# Design review: a nanobody against an SMI1/KNR4 family protein

The target was an SMI1/KNR4 family (SUKH-1) protein from Eubacteriales, or possibly one domain of it.

Target sequence: MWAKFDFNDPYEGEIIESINNIPIPVEYIDFMKKHNGGEGDTGKSWLLLYPFEELVEINEDYQEYLKDGFIIGSNGGGELFGINGDGKYFIVPDIVEEEYLTVIGNSIENLPEDINRYWSNQ

Starting nanobody: EVQLAESGGGLVEPGGSLRLSCAASGRLNSAYEVGWGRQAPGKQRELVATITSLRRTDYVDSVKGRFTISRDNAKNTVYLQMNSLKPEDTAVYYCNAVRFGPNGYRYDSWGQGTQVTVSS

Predicted structure:
């Protein structure tokens, strides 16, 4: 639930459609146009969602570590969150080993709850 | 890797205020944690304030309530507002920026420092 999330202002800059040749879901772009990232407590995790304009630069280092995805945020405690080529949301360790990548959801709207469900099942 | 340059230090009386600024040569995006450290004569450098985003701050006990860290990503600048200064705050103040890469490597940058002297 995004209810207590501290959102940044809407993104008003240039729209890019891919990161590291991975398509950005239209629903994610539409979300960022209303809320350009921010930070908050999901209930079981912290979530820092990076501003849209920072994604290209942040992901420059990840291209050789993630063949089918890009990073959109962090919990500040050892995990990163991202989107794969199928438009699915995932969690991965911040020292990236792709075999430990776990798909947790399929929409940005549900991301906080998907993160909580992941930690409830650990 | 970013390069950092501090300014705003000087001589001030006890109880006074100073505002330090840190200009970055590269973009300080949200993957960077930024902070201020200080080193008094004969002592080890200590981090005194950190900000992991625009909103999450942490301070050592000796400066809580007196110092405020902030960052302005649009201006690529980090600030430290120092109020109610004490002689024990005398030190060289350094700006710091840290990020981690996907391989676990720590990218750690420090500025050249700016002198703060609190004396009557």
């Amino acid at each position: 639930m995004w209810a207590k999330f501290d959102f940044n202002d809407p993104y008003e800059g240039e729209i890019i459609e891919s990161i590291n040749n991975i398509p950005i879901p239209v629903e994610y772009i539409d979300f960022m146009k209303k809320h350009n990232g921010g930070e908050g407590d999901t209930g079981k995790s912290w979530l820092l969602l990076y501003p849209f304009e920072e994604l290209v630069e942040i992901n420059e280092d990840y291209q050789e570590y993630l063949k089918d995805g890009f990073i959109i945020g962090s919990n500040g405690g050892g995990e990163l969150f991202g989107i794969n080529g199928d438009g699915k949301y995932f969690i991965v360790p911040d020292i990236v080993e792709e075999e430990y990548l776990t798909v947790i959801g399929n929409s940005i709207e549900n991301l906080p709850e998907d993160i909580n469900r992941y930690w409830s099942n650990q | 890797e970013v390069q950092l340059a501090e300014s705003g230090g000087g001589l001030v009386e006890p109880g006074g205020s100073l505002r330090l600024s840190c200009a970055a040569s590269g973009r300080l995006n949200s993957a960077y944690e930024v902070g201020w450290g200080r080193q008094a004569p004969g002592k080890q450098r200590e981090l005194v304030a950190t900000i992991t985003s625009l909103r999450r701050t942490d301070y050592v006990d000796s400066v809580k309530g007196r110092f405020t860290i902030s960052r302005d990503n649009a201006k690529n600048t980090v600030y430290l507002q120092m109020n109610s200064l004490k002689p024990e705050d005398t030190a060289v103040y350094y700006c710091n920026a840290v990020r981690f890469g996907p391989n676990g490597y720590r990218y750690d940058s420090w500025g050249q420092g700016t002198q703060v002297t609190v004396s009557s």

The target's site combined acidic helical residues (Glu53, Glu54, Glu57, Asp61), acidic strand residues (Asp6, Glu39) and nonpolar surfaces including Trp46, Leu48, Tyr50, Ile58, Tyr62, Tyr65 and Val96. Numbering is sequential along each chain and follows no antibody scheme. All structures were predicted, and every binding outcome was computed from them rather than measured.

Each mutant was made from the working design, the best nanobody so far, and compared with it.

## Thr52→Ile/Arg55→Lys

The modelled interface improved with these CDR2 mutations, and both were kept. Lys55 retained arginine's salt bridge to target Asp6, lost its hydrogen bond to Asn8, and exchanged the Glu39 salt bridge for a backbone hydrogen bond. Ile52 made no steady contact, but binder Leu54 gained packing against target Gly38 and Leu48 and a backbone hydrogen bond to Glu39, suggesting a better-seated loop.

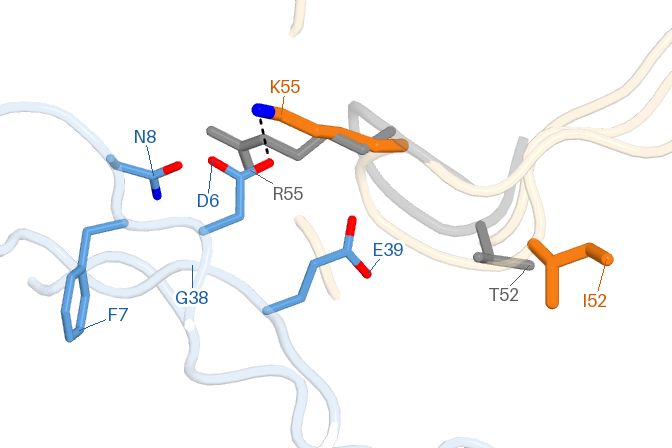
Arg55→Lys and Thr52→Ile near target Asp6, Asn8 and Glu39, with old side chains gray, new ones orange and target residues blue. Only one of the repeated predictions is pictured each time, with dashes for its possible hydrogen bonds; the text goes by what most predictions agree on, which may be fewer bonds.

## Ser30→Asp/Lys55→Ser

Predicted affinity was far lower, and the model could not place the nanobody reliably. Binder Ser30 had rested against target Tyr50 and hydrogen-bonded to Glu54, which would probably repel an aspartate. Serine at 55 also removed the charge that had paired with target Asp6.

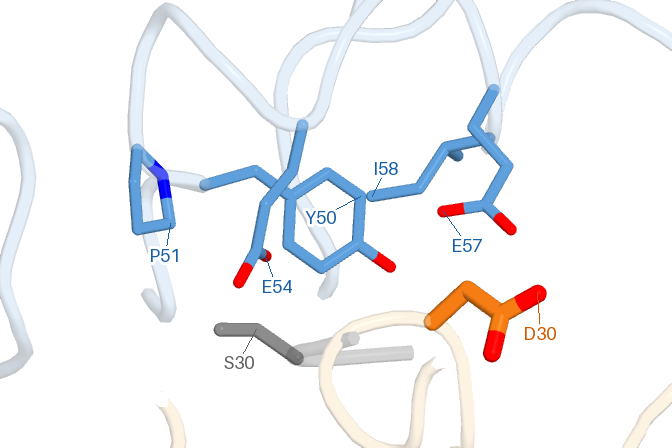
Ser30→Asp laid onto the earlier pose, near target Tyr50 and Glu54.

## Ser30→Val/Arg56→Phe/Phe100→Leu

This mutant was less likely to bind, by the model. Val30 kept the backbone hydrogen bond to target Glu54 but lacked the hydroxyl for the second bond. Phe56 lost arginine's contact with target Trp46, Leu100 stayed peripheral, and binder Ala31 came away from target Ile58.

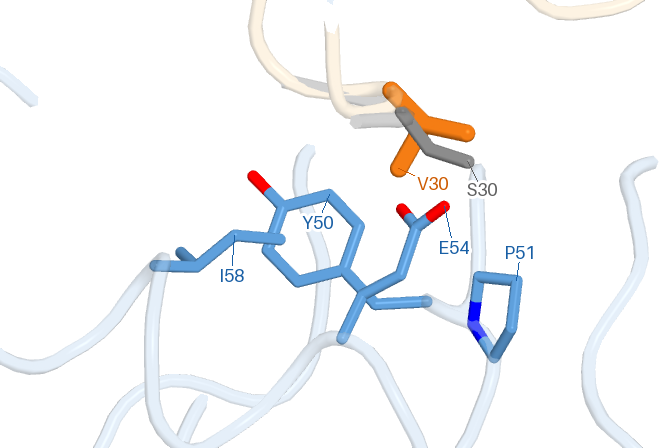
Ser30→Val beside target Tyr50, Pro51 and Glu54.

## Ser53→Ala/Arg56→Gln

Predicted affinity was essentially unchanged, and the working design stood. Ala53 traded a hydrogen bond to target Glu39 for packing against Leu48, while Gln56 stayed on target Trp46 and added a hydrogen bond to it. Gains and losses may have cancelled.

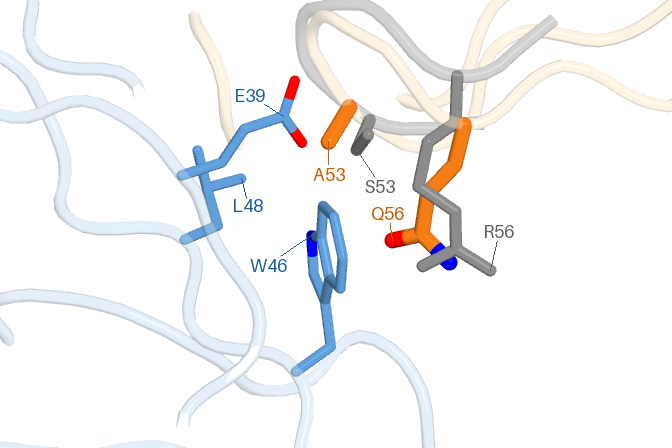
Arg56→Gln and Ser53→Ala with target Glu39, Trp46 and Leu48.

## Arg99→Asn/Asn103→Gly

The modelled interface deteriorated sharply, leaving no dependable pose. Arg99 had formed a salt bridge with target Asp61, and Asn103 had lain against target Tyr65. Removing the charge and the side chain together probably left CDR3 poorly anchored.

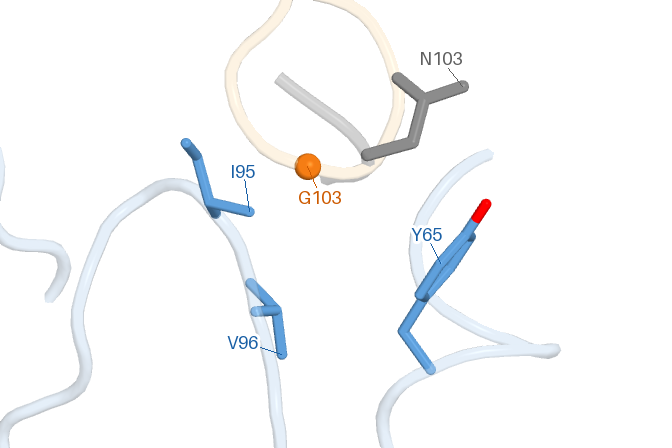
Asn103→Gly laid onto the earlier pose, near target Tyr65, Ile95 and Val96.

## Arg56→Met/Phe100→Arg

These mutations were predicted to boost binding and were carried forward. Methionine, flexible and suited to aromatic surfaces, preserved the contact with target Trp46. Arg100 only grazed target Tyr62 and Asp94, though its charge may have suited the acidic surroundings. Binder Lys55 gained packing against target Glu39 and Trp46, as did binder Ser53 against Leu48, while binder Arg27 and Leu54 lost some. Neither mutation could be credited alone.

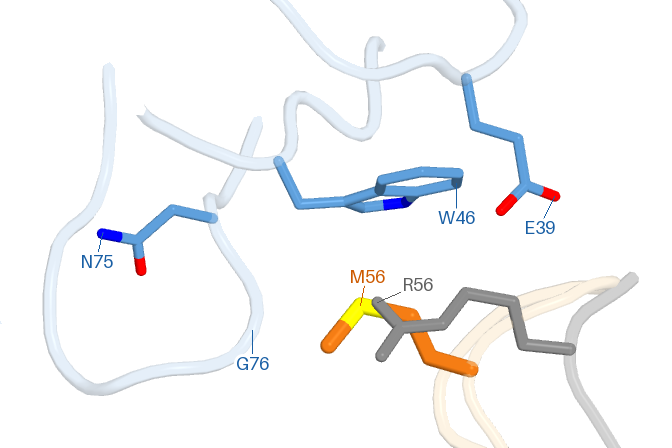
Arg56→Met near target Trp46, Asn75 and Gly76.

## Ser30→Asn/Lys55→Ile

By the model, this mutant was much less likely to bind, and it docked differently. Asn30 still touched target Tyr50 but lost both hydrogen bonds to Glu54. Ile55, unable to form the salt bridge with target Asp6, lay against Glu53 and Glu54 instead. The lost polar contacts may have helped set the original orientation.

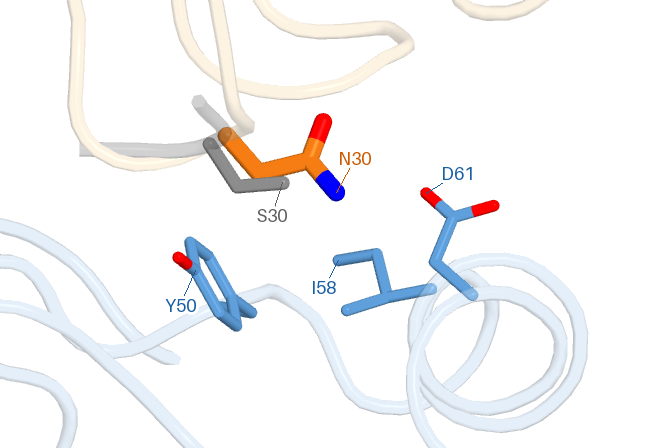
Ser30→Asn near target Tyr50, Ile58 and Asp61, with the old binder laid onto the new pose.

## Ser30→Leu/Arg100→Ala

Predicted affinity fell steeply, and no convincing complex emerged. Leucine could not reproduce serine's side-chain hydrogen bond to target Glu54 and may have crowded Tyr50. Arg100 had made little direct contact, but losing its charge could also have mattered.

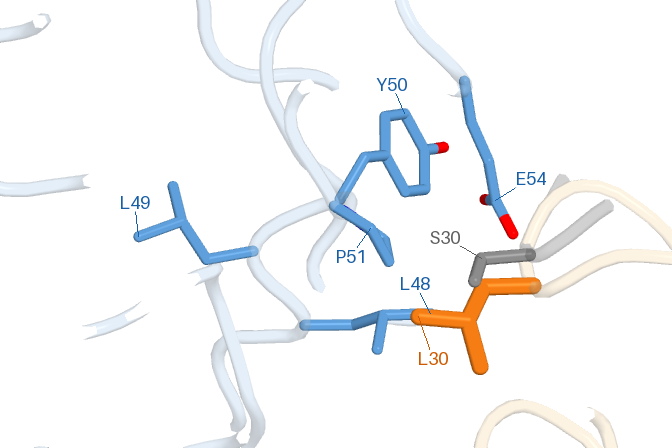
Ser30→Leu laid onto the earlier pose, beside target Tyr50, Pro51 and Glu54.

## Asn29→Arg/Ala31→Asn/Ser53→Gly

Predicted affinity was higher, and this became the working design. Arg29 replaced a hydrogen bond to target Glu57 with a salt bridge, and Asn31 reached target Tyr50 as well as Ile58. Gly53 gave up serine's hydrogen bond to target Glu39. Elsewhere, binder Arg27 gained salt bridges to target Glu53 and Glu54, and binder Met56 reached target Gly76. Better charge pairing between CDR1 and the acidic helix was a plausible explanation.

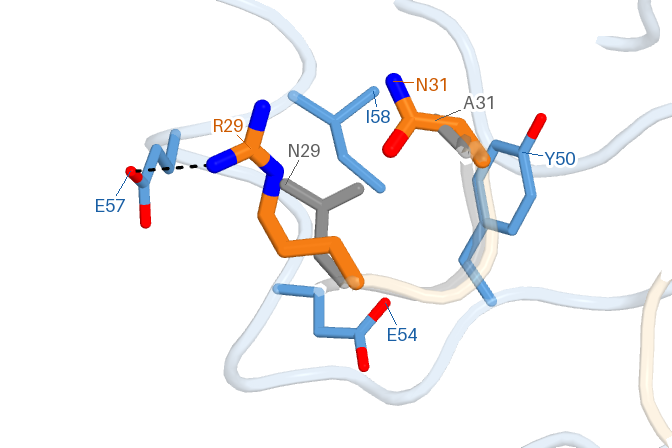
Asn29→Arg and Ala31→Asn with target Tyr50, Glu54, Glu57 and Ile58.

## Arg29→Val/Pro102→Gln/Asn103→Asp

This combination was predicted to diminish binding, and the pose changed. Pro102 had nestled among target Asp61, Tyr62, Tyr65 and Val96, sharing a backbone hydrogen bond with Val96. Gln102 instead met target Trp119, and Asp103 left Tyr65 to brush target Lys44. Val29 lost the salt bridge to target Glu57 and lay by Gly76, so both CDR1 and CDR3 had lost anchors.

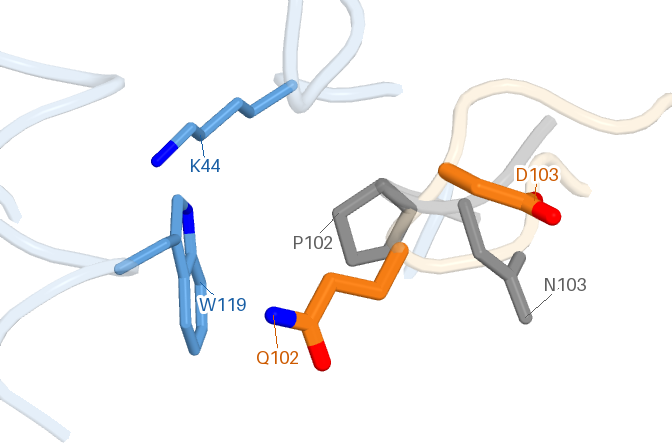
Pro102→Gln and Asn103→Asp near target Lys44 and Trp119, with the old binder laid onto the new pose.

## Gly53→Arg/Arg100→Leu

The modelled interface deteriorated greatly. Arg53 reached further than glycine, hydrogen-bonding to target Asn8 and contacting Leu48 and Pro51, while Leu100 put a nonpolar group against target Asp94. Binder Arg27 lost both salt bridges, and Arg29 its packing against target Glu54. Accommodating the bulk at 53 may have displaced CDR1.

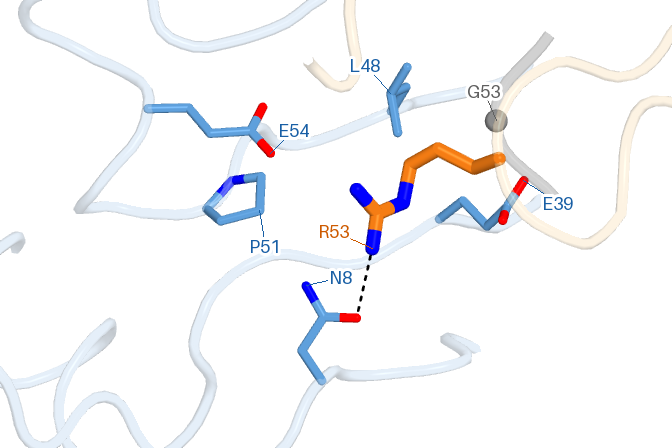
Gly53→Arg among target Asn8, Leu48 and Pro51.

## Val34→Ala/Gly101→Arg

Predicted binding stayed about level, and neither mutation was kept. Position 34 had no steady target contact before or after. Arg101 added a salt bridge to target Asp61, perhaps offset by binder Arg27 losing its bridge to Glu53 and Arg29 its packing against Glu54.

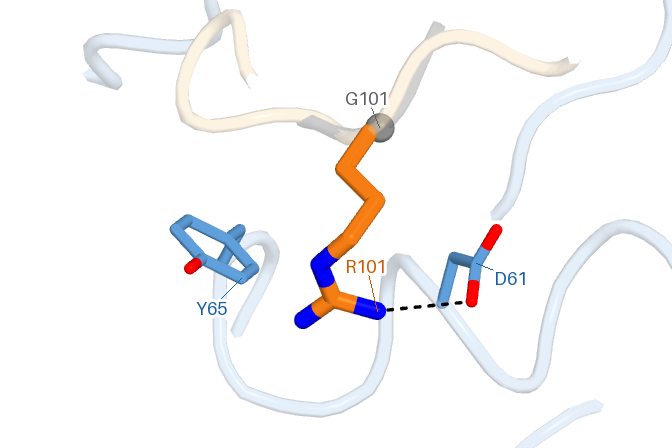
Gly101→Arg near target Asp61 and Tyr65.

## Leu54→Lys/Arg99→His/Asn103→Trp

Predicted affinity was lower. Lys54 kept the backbone hydrogen bond to target Glu39, and Trp103 stayed against target Tyr65. His99, shorter than arginine and mostly neutral, lost the salt bridge to target Asp61, a likely cost. Binder Arg27 also exchanged its bridges to target Glu53 and Glu54 for one to Glu57.

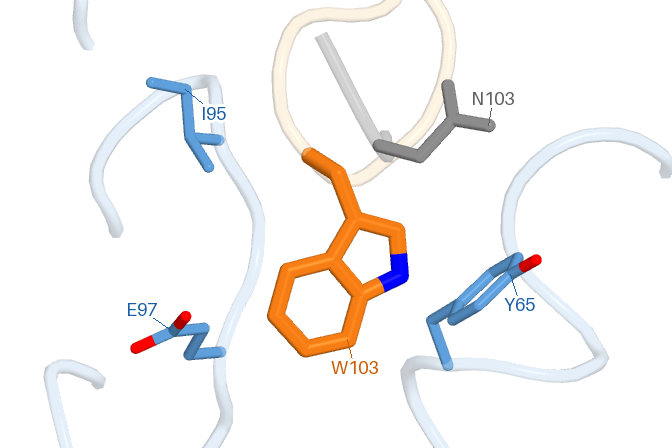
Asn103→Trp near target Tyr65, Ile95 and Glu97.

## Gly53→Ser/Met56→Phe/Gly104→Asp

These mutations were predicted to diminish binding severely. Ser53 regained its hydrogen bond to target Glu39, while Phe56 touched target Trp46 but no longer Gly76. Asp104 brought a negative charge close to target Asp94. That repulsion may have helped unseat the loops, since binder Lys55 and Pro102 lost their backbone hydrogen bonds to the target.

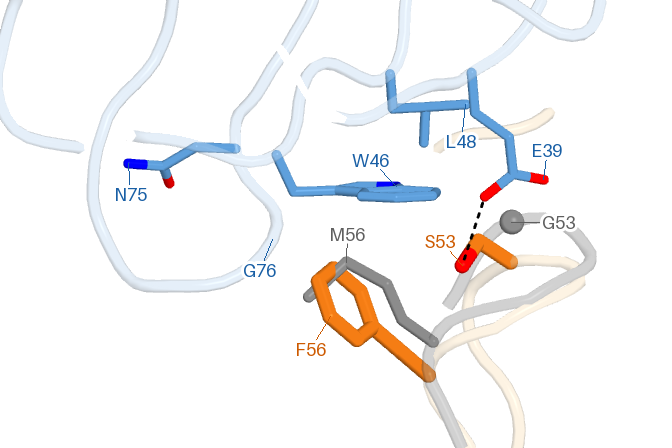
Met56→Phe and Gly53→Ser with target Glu39, Trp46 and Leu48.

## Asn31→Val/Pro102→Ile

The model found this mutant far less likely to bind and gave it no reliable placement. Asn31 had contacted target Tyr50 and Ile58, and Pro102 had fitted against target Tyr62 and Tyr65. Isoleucine is also nonpolar but lacks proline's compact, rigid ring, which may have mattered, although Val31 could have shared the blame.

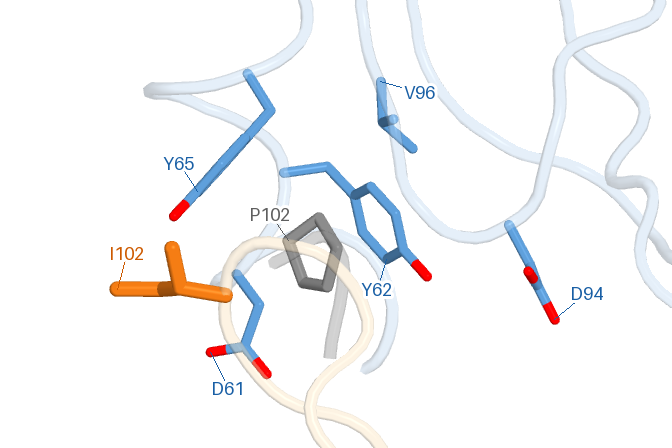
Pro102→Ile laid onto the earlier pose, among target Asp61, Tyr62, Tyr65 and Val96.

## The final design and what the target wants

The best design carried Asn29→Arg/Ala31→Asn/Thr52→Ile/Ser53→Gly/Arg55→Lys/Arg56→Met/Phe100→Arg. Its interface was confidently modelled, and its predicted affinity was far higher than that of the starting nanobody.

Final nanobody: EVQLAESGGGLVEPGGSLRLSCAASGRLRSNYEVGWGRQAPGKQRELVATIIGLKMTDYVDSVKGRFTISRDNAKNTVYLQMNSLKPEDTAVYYCNAVRRGPNGYRYDSWGQGTQVTVSS

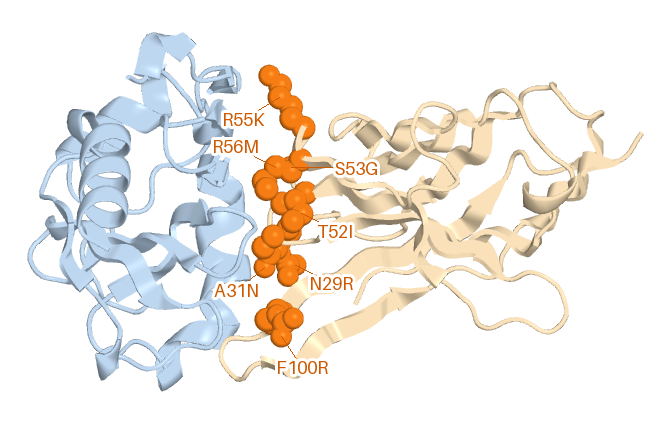
The final complex, with the target pale blue, the binder pale orange and side chains that differ from the start as orange spheres.

The predictions favored positive side chains placed against particular target acids: binder Arg27 at Glu53 and Glu54, Arg29 at Glu57, Lys55 at Asp6 and Arg99 at Asp61. They also favored a small hydrogen-bonding serine at binder position 30, facing target Glu54. Packing came from binder Asn31 on Tyr50 and Ile58, Ile52 on Gly76, a flexible side chain such as Met56 on Trp46, and Pro102 and Asn103 around Tyr65. Backbone hydrogen bonds to target Glu39 and Val96 completed the interface.

The predictions disfavored mutants that replaced binder Ser30, Arg99 or Pro102, removed the charge at 55, or placed phenylalanine at 56, arginine at 53 or an acid beside target Glu54 or Asp94. Because every mutant combined mutations, these preferences remain inferences about the individual positions.